# Nanobody variants against UPF0303 protein TM49_10840

The target was the bacterial UPF0303 protein TM49_10840.

Target sequence: MSEIEEREQKVADEQSRLVFSRFDEEDAWDLGQRLVARALAHGAPVVINIRTPNRTLFHSALPGSAPDNDVWARRKSNVVFHFHRSSYAVELEHRRKGRTIGPELGLDLKDYADHGGSFPVRIKDVGVVAAITVSGLASADDHGLIVAVLESYLDP

Starting nanobody, numbered sequentially along the chain: EVQLVESGGGLVQPGGSLRLSCAASGFTFELAEMSWVRQAPGKGLEWVATIYSFLPEIDYVDSVKGRFTISRDNAKKSLYLQMNSLRAEDTAVYYCAKHKEGSSSGGLDYRGQGTLVTVSS

This is the structural model for those sequences.
Amino acid sequence: MSEIEEREQKVADEQSRLVFSRFDEEDAWDLGQRLVARALAHGAPVVINIRTPNRTLFHSALPGSAPDNDVWARRKSNVVFHFHRSSYAVELEHRRKGRTIGPELGLDLKDYADHGGSFPVRIKDVGVVAAITVSGLASADDHGLIVAVLESYLDP
Amino acid sequence: EVQLVESGGGLVQPGGSLRLSCAASGFTFELAEMSWVRQAPGKGLEWVATIYSFLPEIDYVDSVKGRFTISRDNAKKSLYLQMNSLRAEDTAVYYCAKHKEGSSSGGLDYRGQGTLVTVSS
């Protein structure tokens, strides 16, 4: 297996393991605060967003972040809602296949970013209901910050 | 101002070892995704290895796996490449590189001036 394929498999395993039994406004608030605390402990200049397709449940722009991070956060989470996969999983697949966001996928770059940092909130036997997004670090580390918090939060 | 200063290059025989260092300043080193890349004479840049801030993984190009080890010391703001079992094809200028963050596509943002590694009898 190539290194990209190994990484894709690891991210696929994360997505199948880090699954919620429930997810409401209280969960989003608690999870959002944990993400903020972790980011602040490292001085990470990020935007943190948790949303459904039509509703923002949590949003925080931490010191040092910029409005461009808010734009990227939305574009990354749109990938989650379109593919029902983390934006890092999509990034890795596109790198392996030499694929880009564009007309062949029916997607506009202004609305989508196939870069790590958005992760699906999947409820067992229901599907993807929300997306957790970090924007401000390199794509792999935006993704890694989310997973680090989820590993603790979900205690799978 | 972002600065990356490589050192530790030199002339070494096949099978030898070298340790490259990179002193970083002008950015929050511990939050950066960092790489080593190299450029052999007359060739383009080749990615060698990447180390992350929040992911535990380390990635290497296949040709150096088992021979090279990337590491970082966040307190010293330094990136390292331990190169063992060196081969003639490892001859290159080695660059320390910082990856892009947040507001643009992935890839490399800055690199240093480089340090020359020559593997020759």

Every structure and binding outcome here was computed, not measured.

## CDR3 and the target's 136–138 loop

The E101T+G102D variant was a keeper, predicted to bind better than the start, and became the baseline. In the binder's CDR3, Glu101 had rested against target Leu137, and Thr101 also reached Gly136. Gly102 had offered only a backbone hydrogen bond to Leu137. Asp102 kept it and added a salt bridge to target Lys76, hydrogen bonds to Trp72, Ser135 and Gly136, and packing against Trp72, His115 and Ser135. That network probably outweighed repulsion from target Asp142, though the pair alone could not show which mutation mattered.

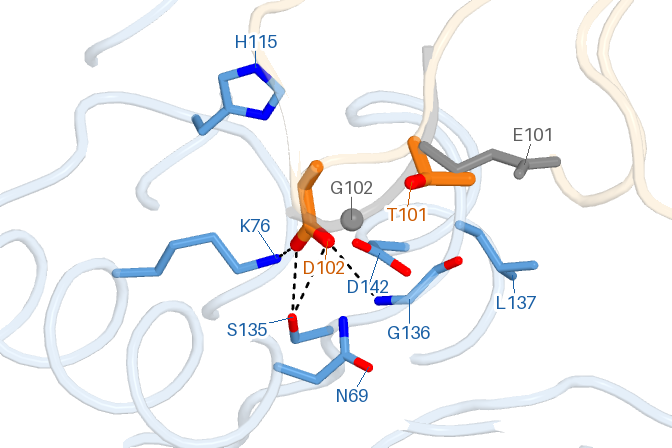
E101T+G102D near target Lys76, Ser135, Gly136 and Leu137, with old side chains gray, new ones orange and target residues blue. Only one of the repeated predictions is pictured each time, with dashes for its possible hydrogen bonds; some don't hold up in repeat predictions, and the text doesn't count them.

D102H gave a worse predicted binder than the baseline. His102 retained the hydrogen bonds to the backbone of target Gly136 and Leu137 but lost the Lys76 salt bridge and the contacts with Trp72, His115 and Ser135. Binder Thr101 also slipped off Gly136. The site appeared to suit a compact carboxylate, which a larger, mostly neutral ring could not imitate.

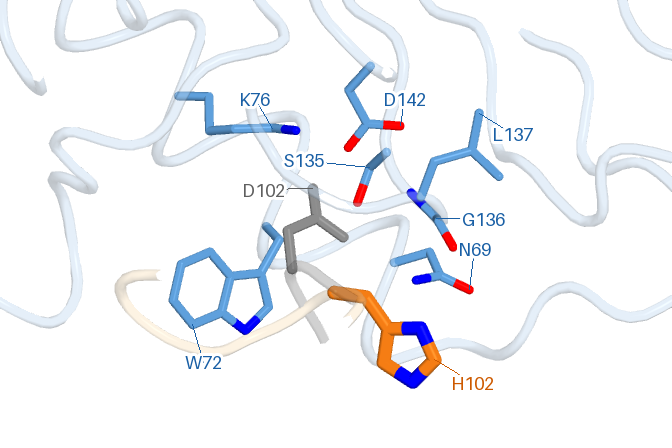
D102H beside target Trp72, Lys76, Ser135 and Gly136.

The prediction for H99I placed it above the baseline, and it was carried forward. Binder His99, early in CDR3, had only grazed target Ala138, whereas Ile99 packed against it. An aliphatic side chain was plausibly a better partner for the alanine methyl than a polar ring.

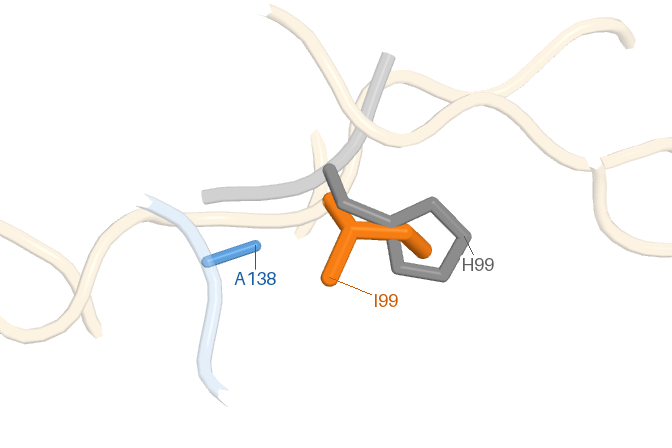
H99I beside target Ala138.

## CDR2 and the helix around target Asp141

Predicted affinity after S53Y stood far below that of the baseline. Binder Ser53 had bonded to target Asp141 through its backbone. Tyr53 preserved that bond while packing against target His42 and hydrogen bonding to it. These added contacts did not explain the large loss, although the ring may have been awkward to accommodate.

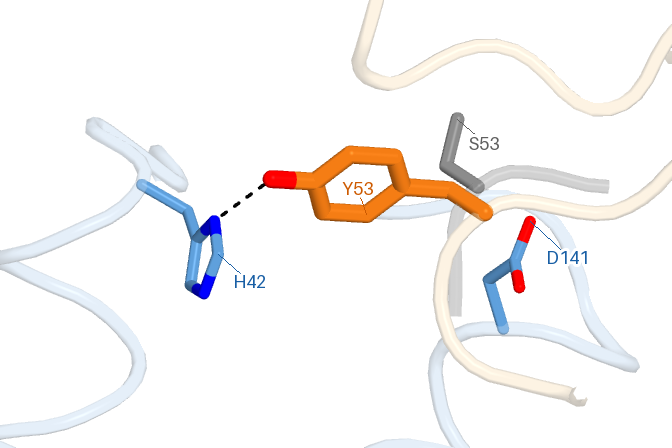
S53Y with target His42 and Asp141.

Given Y52N, binding was expected to be greatly diminished. The ring of binder Tyr52 had lain against target Ala140, while Asn52 scarcely reached Ala140 or Asp141. Binder Leu55 lost its Ala140 contact too, suggesting that the short amide left this nonpolar patch of helix poorly covered.

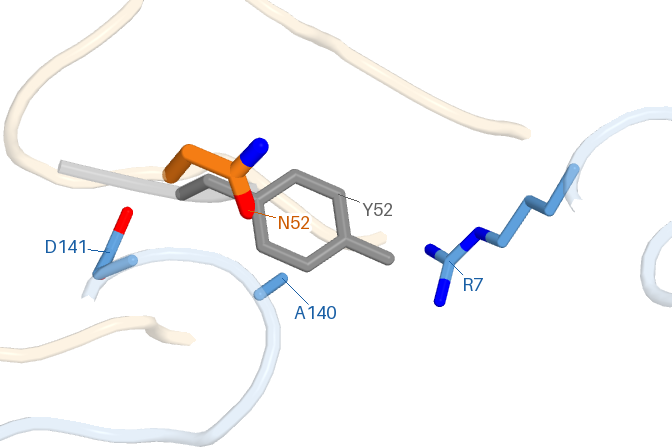
Y52N near target Arg7, Ala140 and Asp141.

The S53A variant was dropped, as it was predicted to bind worse. The backbone bond to target Asp141 survived, and binder Tyr52 even gained a hydrogen bond to target Arg7. The contacts offered no explanation, but the serine hydroxyl might have helped shape CDR2.

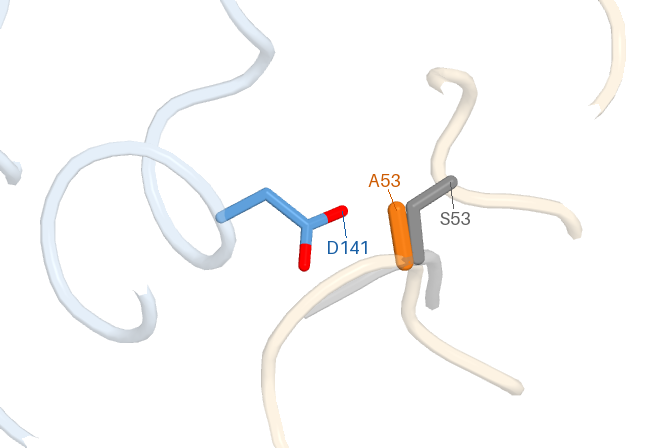
S53A beside target Asp141.

## Around target Trp72 and Leu137

S104H made a weaker binder in the prediction. In CDR3, Ser104 had hydrogen bonded to target Asp68 through both backbone and side chain. His104 kept only the backbone bond and leaned on target Trp72. Elsewhere, binder Leu31 gained contact with target Leu137, while binder Asp102 stopped packing against Ser135. The new packing apparently did not repay these losses.

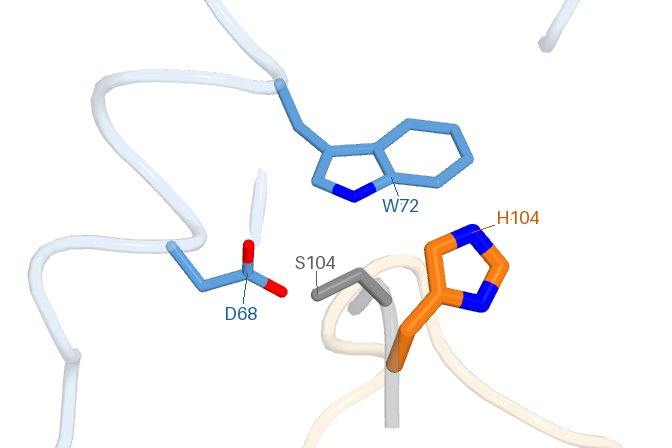
S104H with target Asp68 and Trp72.

Modelling put T101L far below the baseline. Binder Thr101 had touched both Gly136 and Leu137 in the target loop, but Leu101 met only Leu137. Binder Asp102 lost its backbone bond to target Trp72, while binder Leu31 and Asp59 gained packing against Leu137 and Glu3, respectively. The smaller threonine probably fitted closer to the loop.

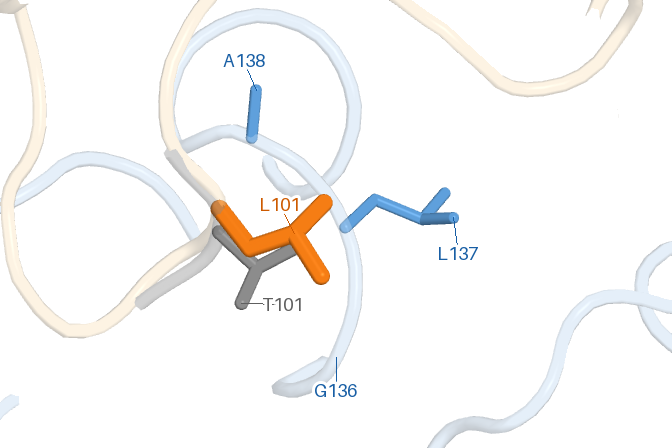
T101L against target Gly136, Leu137 and Ala138.

Computed affinity after F54Y fell below the baseline's. Phe54 of CDR2 had nestled among target His42, Leu137, Asp141, Gly144 and Leu145. Tyr54 kept most of this but exchanged packing against His42 for a hydrogen bond. Placing a hydroxyl in this largely nonpolar pocket may have cost more than the bond returned.

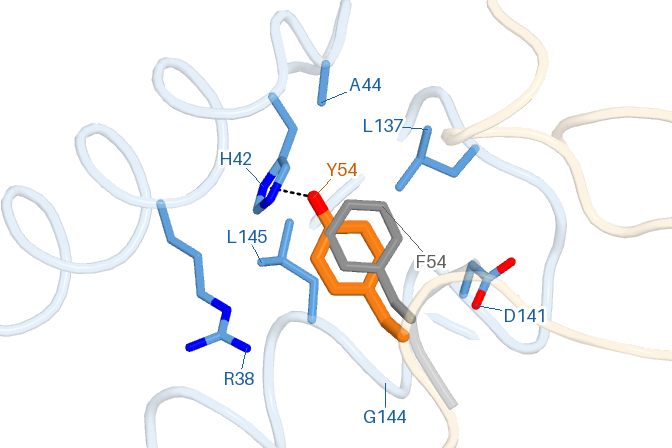
F54Y among target His42, Leu137, Asp141, Gly144 and Leu145.

## Across the binder's three loops

With E33Y+S104H, the expectation was sharply reduced binding. In the baseline, Glu33 of CDR1 lay against target Ala138, close to the like-charged Asp141, and binder Ser104 bonded to Asp68. The variant could not be placed reliably on the target, so its contacts were unknown. S104H alone had been less damaging, which suggested that Tyr33 added to the harm, at least in this pairing.

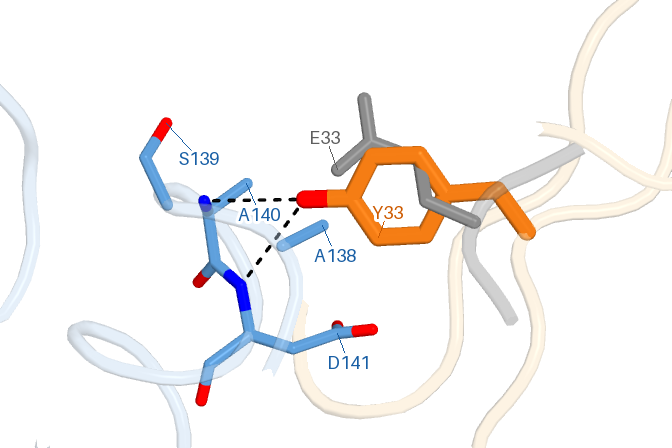
E33Y near target Ala138, Ser139, Ala140 and Asp141.

The S53R+T101I variant was set aside, with weaker predicted binding than the baseline. Binder Arg53 added packing and a hydrogen bond to target His42, as tyrosine had. Binder Ile101, like leucine, kept target Leu137 and lost Gly136. Both echoed earlier unfavorable enlargements, but the pair's penalty was milder and could not be assigned to either mutation.

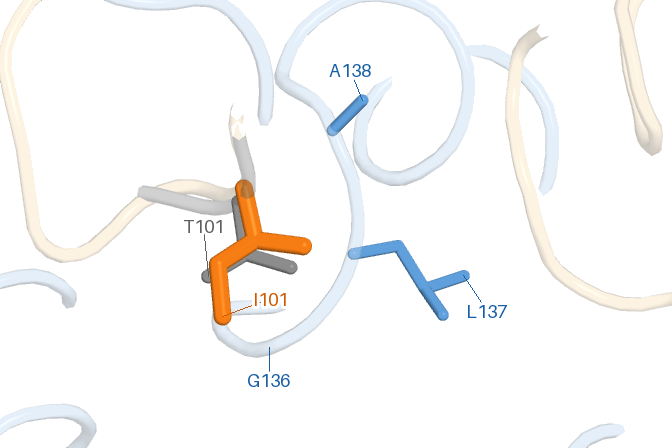
T101I beside target Gly136, Leu137 and Ala138.

S104F yielded a poorer modelled binder. Phe104 settled against target Trp72 and Leu109 but surrendered both hydrogen bonds to Asp68. In the binder's framework, Trp47 lost contact with target Glu3 and Lys65 lost its salt bridge to Glu6, although Asp59 of CDR2 gained packing against Glu3. Again, a ring seemed a poor trade for the small, polar serine.

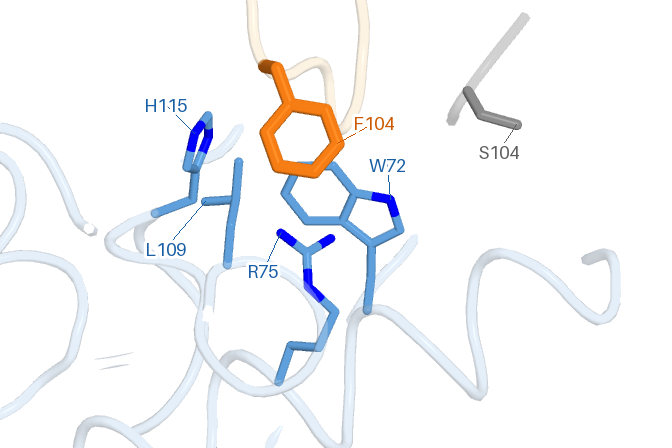
S104F near target Trp72 and Leu109, with the old binder laid onto the new pose.

The calculation ranked L31Y far beneath the baseline. Leu31 of CDR1 had contacted target His42 and Ala44. Tyr31 left His42 and spread across Gly43, Ala44, Pro45 and Leu137, while the salt bridge from binder Lys65 to target Glu6 disappeared. The larger ring touched more residues but may have disturbed the nanobody's seating.

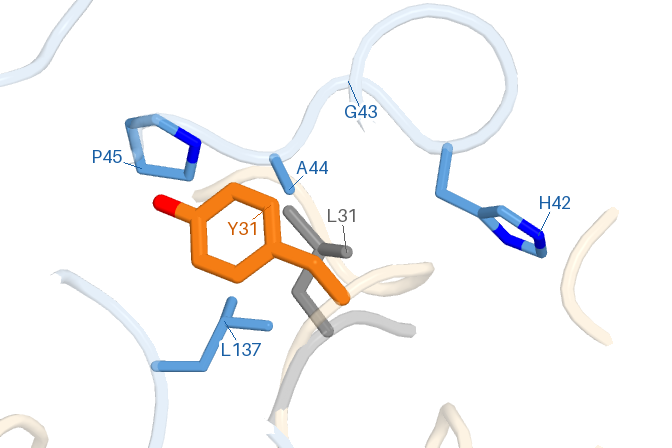
L31Y with target His42, Gly43, Ala44, Pro45 and Leu137.

Affinity after F54Y+L55R was predicted to lie below the baseline's. Binder Tyr54 lost contact with target Leu137. Arg55 kept target Ala140 and gained a backbone bond to Asp141, but gave up leucine's contact with Gly144 and approached the positive Arg7. Repulsion was plausible, though F54Y had been unfavorable alone and the arginine's share remained uncertain.

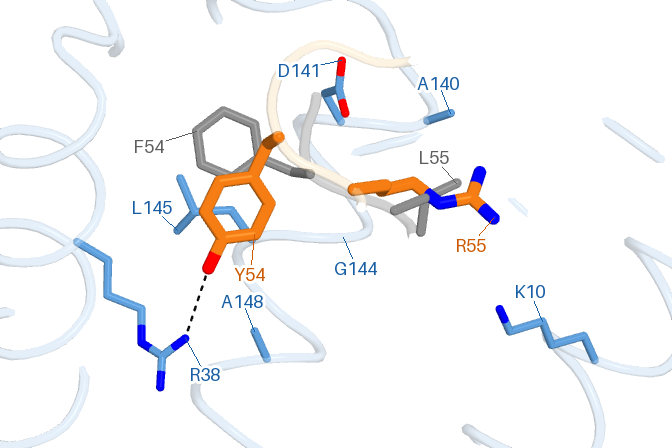
F54Y+L55R against target Ala140, Asp141, Gly144 and Leu145.

## The CDR3 serines beside target Trp72

Given S103E, the model expected diminished binding. Binder Ser103 had only brushed target Asp68 and Trp72. Glu103 packed against Trp72, and binder Asp59 against target Glu3, but binder Thr101 lost Gly136 and Asp102 lost its backbone bond to Trp72. The longer side chain may have nudged its CDR3 neighbors out of position.

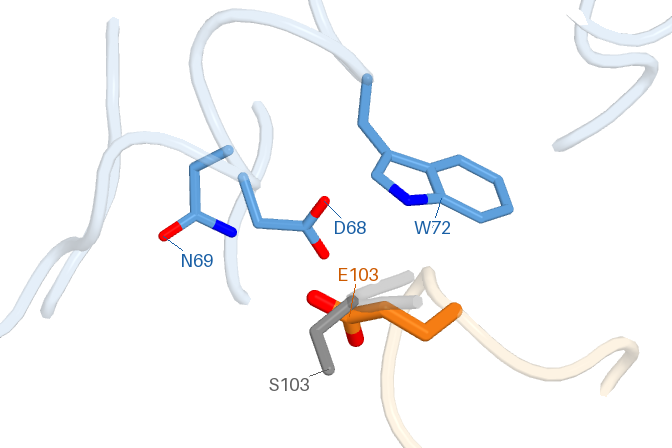
S103E near target Asp68, Asn69 and Trp72.

The S103L variant was discarded, being computed to bind less well. Leu103 gained packing against target Trp72 and a backbone hydrogen bond with Ser139. Binder Asp59 again met target Glu3, and binder Asp102 again lost its bond to Trp72. Since both charged and nonpolar replacements fared worse, size seemed a likelier cause than charge.

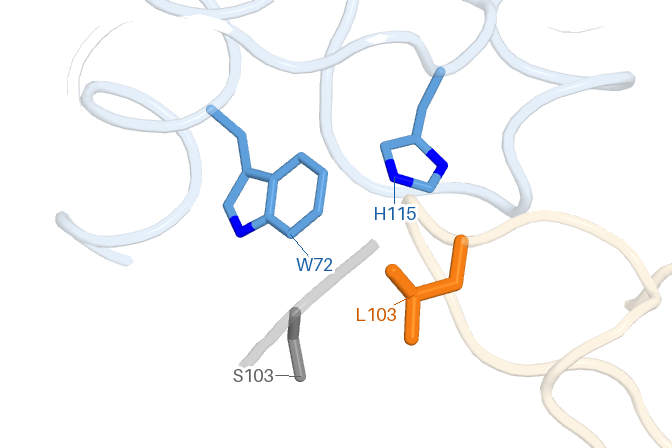
S103L near target Trp72 and His115, with the old binder superposed on the new pose.

Y52W produced a much worse predicted binder. No trustworthy arrangement of the complex emerged, so nothing could be compared with binder Tyr52's packing against target Ala140. Together with Y52N, this suggested a site sensitive to shape, where aromatic character alone was not enough.

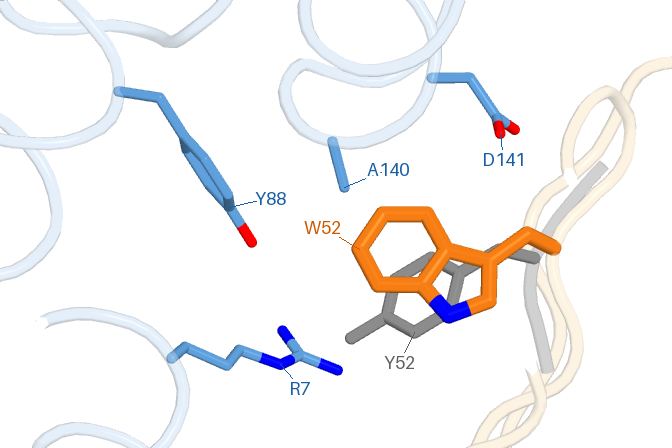
Y52W near target Arg7, Tyr88, Ala140 and Asp141.

The prediction for S105G placed it above the baseline, and it was retained. Binder Ser105 had skimmed target Asp68, and Gly105 made only marginal contact with Trp72 and His115. Binder Ser103, however, now packed against Trp72, perhaps because glycine let the loop settle differently. Binder Asp102 lost its backbone bond to Trp72 here too, so that bond appeared dispensable.

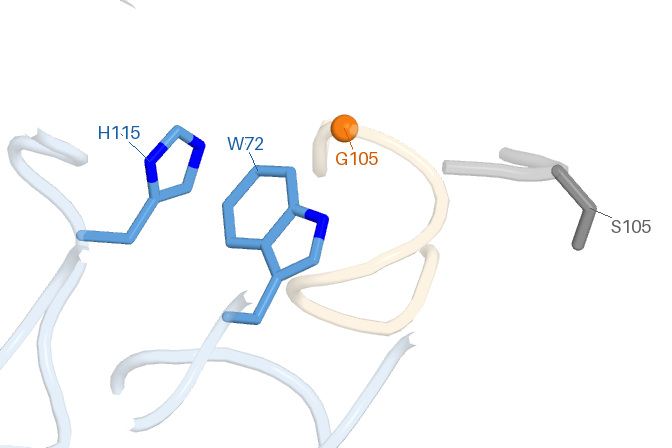
S105G near target Trp72 and His115, with the old binder overlaid on the new pose.

## The interface as a whole

The best design carried H99I+E101T+G102D+S105G. It was predicted to bind far better than the start, with a confidently modelled interface.

Final sequence: EVQLVESGGGLVQPGGSLRLSCAASGFTFELAEMSWVRQAPGKGLEWVATIYSFLPEIDYVDSVKGRFTISRDNAKKSLYLQMNSLRAEDTAVYYCAKIKTDSSGGGLDYRGQGTLVTVSS

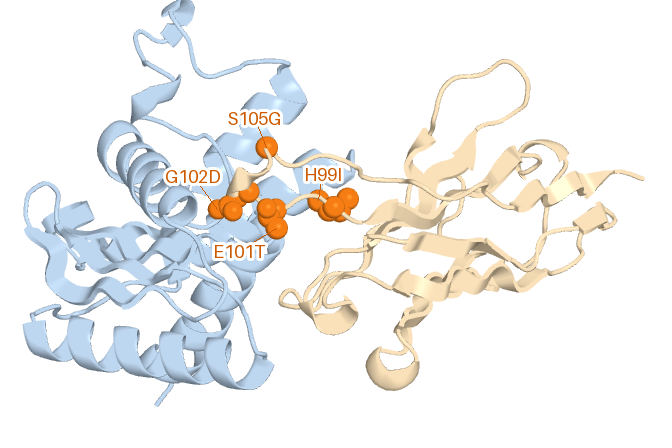
The final complex, with the target pale blue, the binder pale orange and side chains that differ from the start as orange spheres.

In the binder's CDR3, the predictions favored aliphatic Ile99 against target Ala138, compact Thr101 against Gly136 and Leu137, and a carboxylate at 102 to engage target Lys76 and Ser135. Beyond these, they preferred small residues: serines at 103 and 104 and glycine at 105.

In CDR2, they favored Tyr52, Phe54 and Leu55 covering the target helix from Ala140 to Leu145, with serine at 53. In CDR1, Leu31 lay against target His42 and Ala44, and Glu33 against Ala138. Salt bridges from binder Glu57 and Asp59 to target Arg7, and from binder Lys65 to Glu6, completed the interface, though these positions were never varied.

The predictions argued against added bulk at binder positions 31, 53, 101, 103 and 104, asparagine or tryptophan at 52, a hydroxyl on the ring at 54, and loss of the acid at 102. Larger side chains often added contacts yet lowered predicted binding, so fit seemed to matter more than reach.